How does a small protein hold on to a surface that is both greasy and polar? This site on L-rhamnose 1-dehydrogenase (NADP(+)) combines nonpolar side chains with a β-strand whose backbone needs hydrogen-bond partners. Our 73-residue minibinder meets it mainly with a strand and a helix. Every structure and binding outcome here comes from computation rather than measurement.

Target: MTGLLDGKIALVTGGSSGIGRATALALAREGAKVVVADVQVKGGEETVRMIRDAGGEAIFVSTDVSKAVEVEAMVNKTKKVYGRLDCACNIAGIEGVTASTVDCTEENWDRTININLKGMWLCMKYEIPQMLKQGGGAIVNMASAAGLIGLQGFPAYCASKGGIIQL

Starting binder: GVEITQTVRRDKNGNPYVVYNIIESPEGEDQSGTGAEDERRRDRKFTRITMMLIIAKANGKPLTQAELERIAQ

Modelled complex:
């Protein structure tokens, strides 16, 4: 299929379901070859299957974005299979468990921050050098108004989204 | 409600990359509707905006504020 993104390589974290899946499908429909990254193996493989069934090209890479080694491997796999990285859609994230600031546990806080904020930083950390080496690229981060004005009951989520806006 | 920020950054050799933050908020949404339908509407809007940003960047220079505001609608 000839589309507006023919010849472009796109990476989508959180691509096993929801917004990430929809984004991966749309990029492939416009001709991009898509790397689908997620911890949810069955969902990620389903997204790849949907792309391939429509005549596109995609691969799945099992990736926990909170782990530097896995994020580096994700980008390295993208380079190995497709040779470049033109756009990255960093969508993976969680809301965490509802709690007041006082009642938010360290576990809830750490998990949310490590996935949403550390994970976003790690993705950019490994994506940017590849884009610069090839002369450019675009990164799209999924942020939230909760990072600007807050959202009662989600202190770690709000902090993580505030941090993302500043990266 | 959607806001989009655009940051154009360059390495020491002038090679650019662009970072878009898509900032979604629940606005104008009928809170009496089903959560699944609301999620699908947000997914389609996020996806549309993401596609418009990537296609625009692939074909040109950084977007103006007016262009970002049109895309965010």
């Amino acid at each position: 299929m000839t589309g507006l993104l023919d010849g472009k390589i796109a990476l989508v974290t959180g691509g096993s379901s929801g917004i990430g899946r929809a984004t991966a499908l749309a990029l492939a429909r416009e001709g991009a070859k898509v790397v689908v990254a997620d911890v949810q193996v069955k969902g990620g493989e389903e997204t790849v299957r949907m792309i391939r069934d429509a005549g596109g090209e995609a691969i799945f890479v099992s990736t926990d974005v909170s782990k530097a080694v896995e994020v580096e491997a994700m980008v390295n796999k993208t380079k190995k299979v497709y040779g470049r990285l033109d756009c990255a859609c960093n969508i993976a994230g969680i809301e965490g468990v509802t709690a007041s600031t006082v009642d938010c546990t360290e576990e809830n806080w750490d998990r949310t921050i490590n996935i949403n904020l550390k994970g976003m930083w790690l993705c950019m950390k490994y994506e940017i050098p590849q884009m610069l080496k090839q002369g450019g690229g675009a990164i799209v981060n999924m942020a939230s108004a909760a990072g600007l004005i807050g959202l009662q009951g989600f202190p770690a989520y709000c902090a993580s989204k505030g941090g993302i806006i500043q990266l | 409600g959607v806001e989009i920020t655009q940051t154009v950054r360059r390495d020491k050799n002038g090679n650019p990359y662009v970072v878009y933050n898509i900032i979604e908020s629940p606005e104008g949404e009928d809170q009496s509707g089903t959560g699944a339908e609301d999620e699908r509407r947000r997914d389609r809007k996020f996806t549309r905006i993401t596609m418009m940003l990537i296609i625009a960047k692939a074909n040109g220079k950084p977007l103006t504020q007016a262009e970002l505001e049109r895309i965010a609608q």

The binder's second strand pairs with the target's backbone from G137 to A145, while its helix lies across target residues including L5, I19 and V140. Each mutant is compared with the reference, the best design so far, which is initially the starting binder.

## Y20R

With Y20R, the binder is predicted to bind far less strongly. Y20 sits in the paired strand, making backbone hydrogen bonds to target I139 and N141 and resting against V140. The mutant cannot be placed reliably on the target, perhaps because arginine brings a charge to a nonpolar contact.

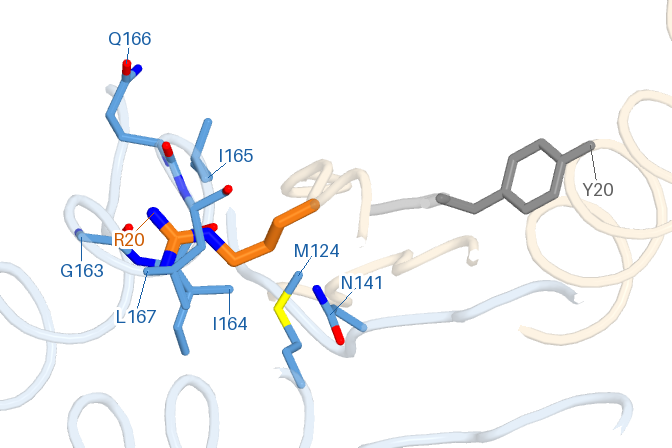
Y20R laid onto the reference pose near target M124, N141 and G163 to L167, with the old side chain gray, the new one orange and target residues blue. Here and below, any dashes link polar atoms that lie close in one sampled model; the description keeps to bonds found in a majority of the models.

## T50D

T50D is expected to weaken the complex. T50 reaches from the helix to target V140, whereas aspartate finds no lasting contact. Other contacts shift, and binder N21 loses its hydrogen bond to target N141. A carboxylate probably costs too much to strip of water beside a valine.

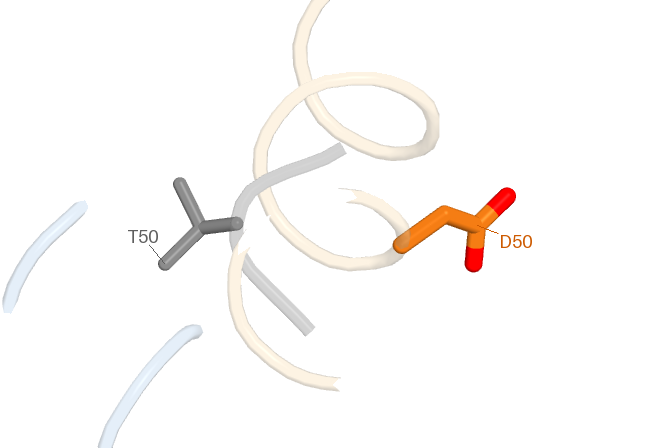
T50D with the old binder laid onto the new pose and no target residue close enough to draw.

## R9K

In the modelled complex, R9K is roughly neutral for affinity. Both side chains reach from the first strand to hydrogen-bond with the backbone of target L167, so either donor seems adequate. Ties leave the reference unchanged, and R9 stays.

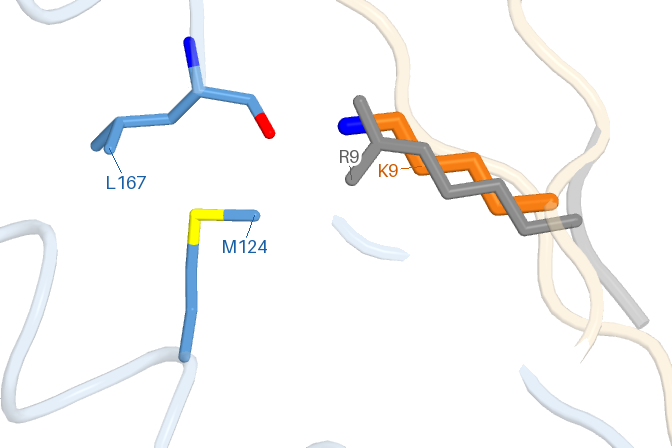
R9K beside target M124 and L167.

## I22V

Introducing I22V should make little difference to binding. The shorter side chain gives up contact with target V140, but the backbone hydrogen bonds to N141 and A143 persist. Binder P26 also gains contacts with target A145 and I149, which may offset the loss.

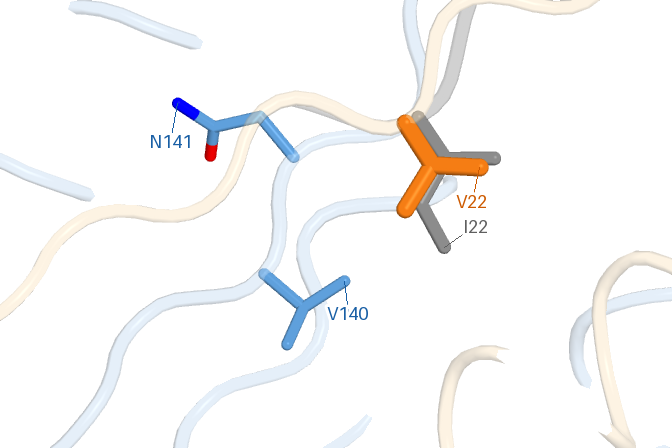
I22V beside target V140 and N141.

## I22K

With I22K, predicted affinity falls sharply. Where isoleucine touches target V140 and pairs with the target strand, lysine leaves the binder without a dependable bound position. Since valine is tolerated without the V140 contact, the likely trouble is lysine's charge or its long, unbranched shape.

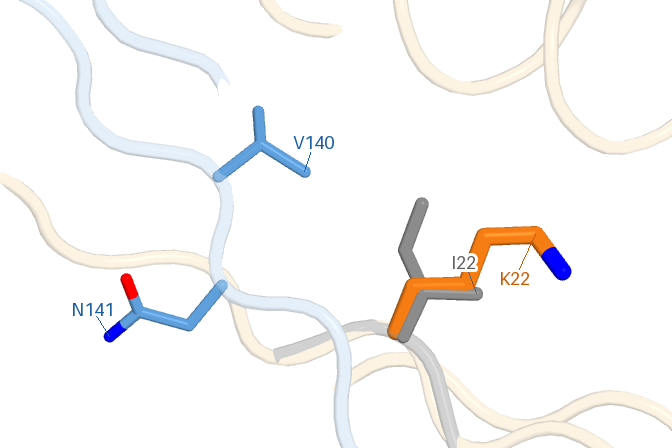
I22K beside target V140 and N141.

## V19I

If the binder carries V19I, it should bind about as strongly. This strand valine touches target M124 and I139, while isoleucine keeps only M124. There appears to be room for the extra carbon but no reward for it.

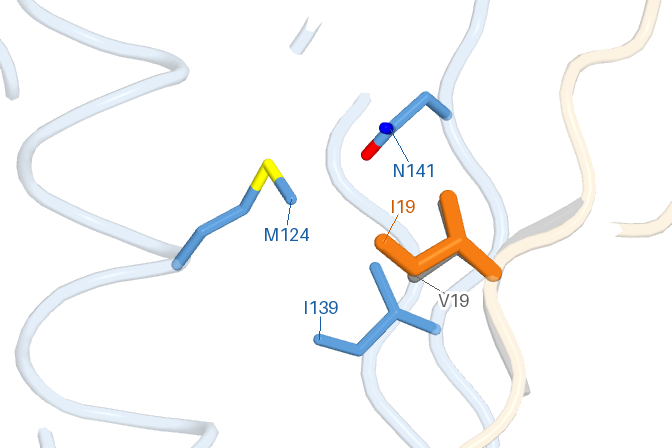
V19I among target M124, I139 and N141.

## P16E

P16E is expected to strengthen the complex, and this mutant becomes the reference. Near the start of the second strand, proline and glutamate alike only graze target L132 and G135 to G137, so contacts do not explain the gain. One possibility is that removing proline's ring lets the strand adopt a better shape.

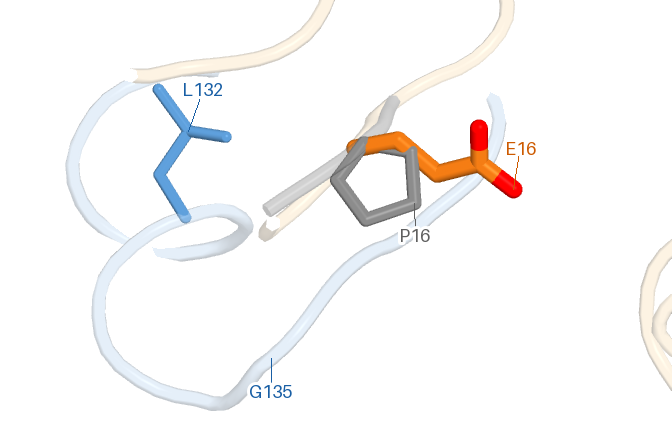
P16E near target L132 and G135.

## Y17R

Against the new reference, Y17R reduces predicted affinity. Arginine keeps tyrosine's contacts with target I128 and L132, and binder N15 even gains a hydrogen bond to the backbone of L132. A flexible, charged side chain may simply cover these nonpolar helix residues less well than a ring.

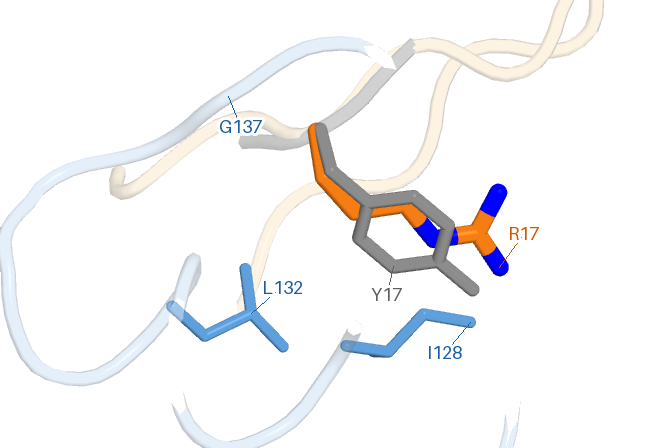
Y17R beside target I128, L132 and G137.

## N15T

Adding N15T should leave binding much as it is. Early in the second strand, asparagine touches target G135, and threonine reaches L132 as well. The added contact is apparently too peripheral to matter.

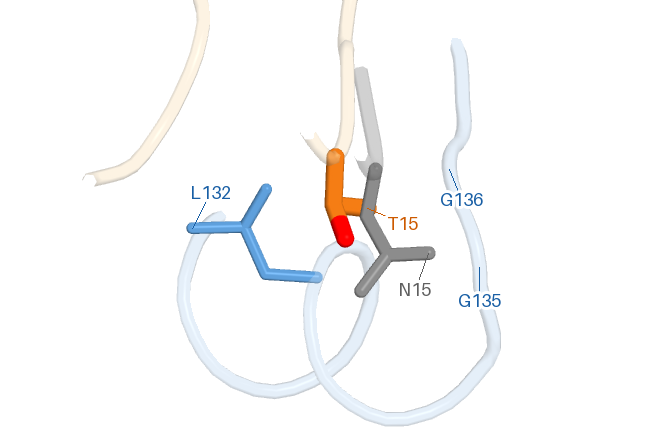
N15T near target L132, G135 and G136.

## E24L

With E24L, computed affinity holds about steady. At the other end of that strand, leucine keeps the backbone hydrogen bond to target A145 and adds contact with M142. That such different side chains tie suggests this position works mainly through its backbone.

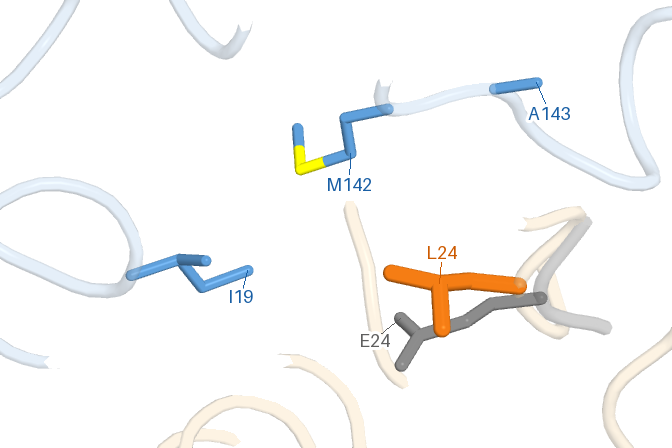
E24L near target I19, M142 and A143.

## D43I

Given D43I, the binder is predicted to bind more strongly. In the reference, this helix aspartate lies against target I19. Isoleucine covers both G18 and I19, while binder T47 gains contact with target A22 and binder F46 loses target I91. A hydrocarbon side chain plausibly suits this nonpolar patch better than a carboxylate. D43I joins P16E in the reference.

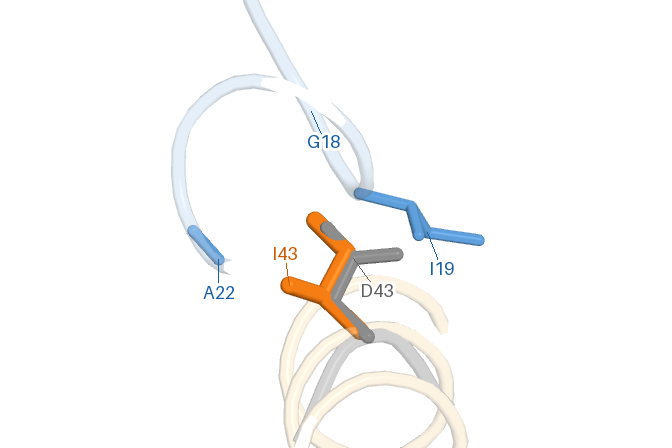
D43I beside target G18, I19 and A22.

## I54V

I54V is expected to leave the strength of the complex about the same. From the helix, I54 nestles among target L5, L27, C87 and V140. Valine retains L5 and C87, and binder K57 picks up target G137. A smaller nonpolar residue seems sufficient here.

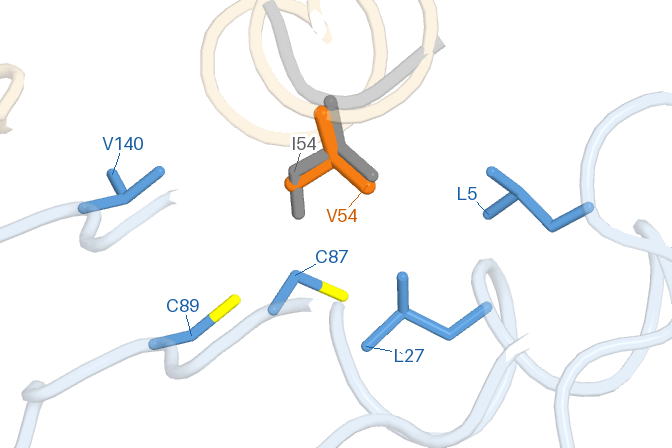
I54V among target L5, L27, C87, C89 and V140.

## T47D

For the modelled complex, T47D is a strongly affinity-reducing replacement. Aspartate touches target A22 just as threonine does, but one helical turn away, binder T50 loses target V140. Binder R9 gains a hydrogen bond to the backbone of target L167. These shifts hardly account for so large a drop, and the likelier cost is pressing a charge against the target's helix.

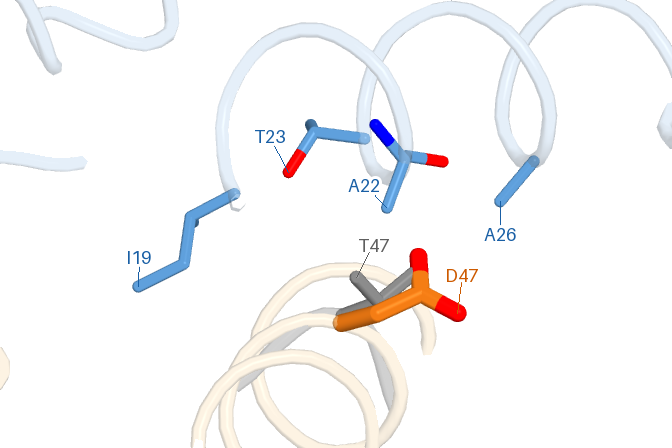
T47D beside target I19, A22, T23 and A26.

## D38R

Adding D38R should make binding tighter, and it is carried into the reference. Neither residue makes a consistent contact with the target, so the interface offers no direct explanation. The position lies between binder E37 and E39, where arginine might ease repulsion and steady the helix.

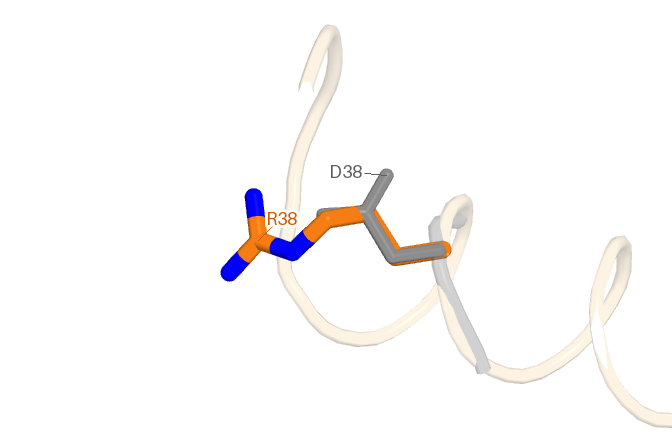
D38R, with no target residue near enough to draw.

## Y17M

With Y17M, predicted affinity is essentially maintained. Methionine keeps target I128 and L132 and also reaches M131, G136, G137 and I139, yet the wider footprint brings no clear gain. Read alongside Y17R, this suggests the position needs an uncharged, largely nonpolar side chain, with or without a ring.

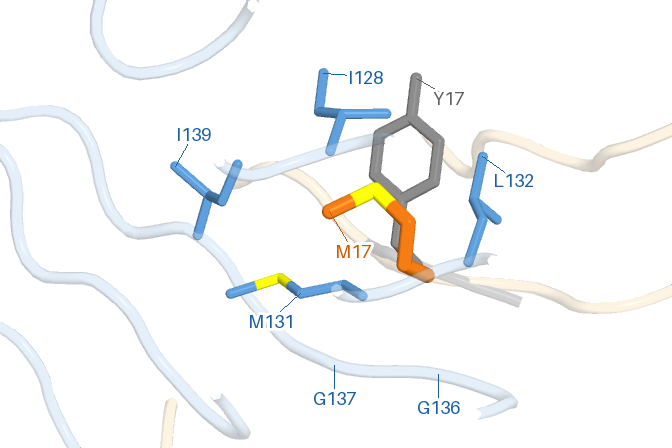
Y17M among target I128, M131, L132, G136, G137 and I139.

## I55Y

If the binder takes I55Y, it is expected to bind about as strongly. This helix isoleucine touches target L4 and L5. Tyrosine keeps L4 and trades L5 for a hydrogen bond to target E30. With contacts also gained and lost elsewhere along the helix, the effects seem to cancel.

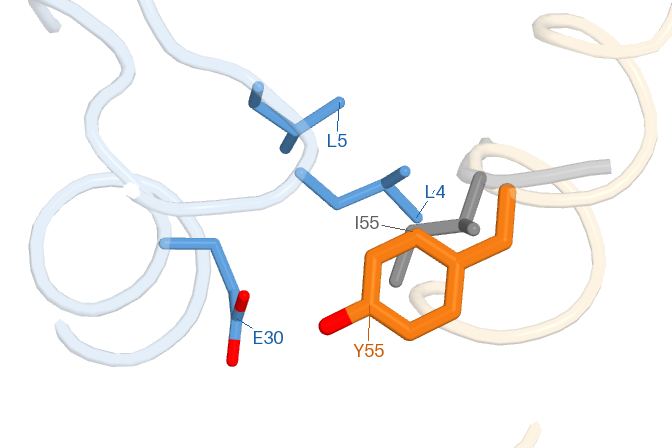
I55Y beside target L4, L5 and E30.

## What this target wants

The best design combines P16E, D43I and D38R. Its interface is modelled with confidence, and it is predicted to bind far better than the starting binder.

Final binder: GVEITQTVRRDKNGNEYVVYNIIESPEGEDQSGTGAERERRRIRKFTRITMMLIIAKANGKPLTQAELERIAQ

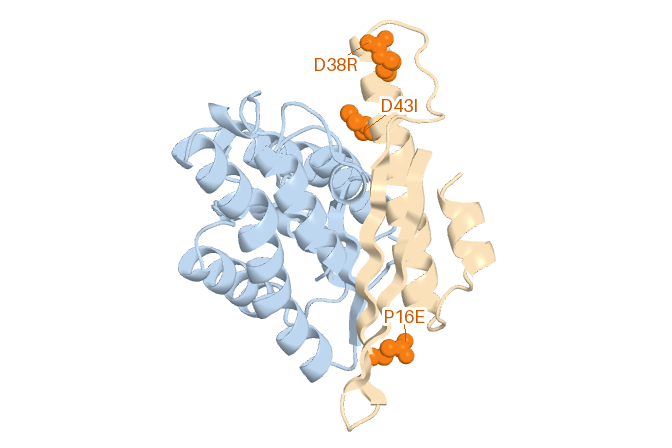
The whole final complex, with the target pale blue, the binder pale orange and the side chains from P16E, D38R and D43I as orange spheres.

The predictions favor a binder strand whose positions 18, 20, 22 and 24 hydrogen-bond to the target's backbone. Its side chains do well when largely nonpolar: tyrosine or methionine at 17, valine or isoleucine at 19 and 22, and tyrosine at 20.

On the binder's helix, they favor isoleucine at 43 against target G18 and I19, small uncharged threonines at 47 and 50, and a branched nonpolar residue at 54. F46, M51 and I55 complete that face, with tyrosine tolerated at 55. Glutamate at 16 and arginine at 38 help with little or no target contact, so positions outside the core deserve attention too.

What the predictions disfavor is charge against the target's nonpolar surface: arginine at binder position 17 or 20, lysine at 22, and aspartate at 43, 47 or 50.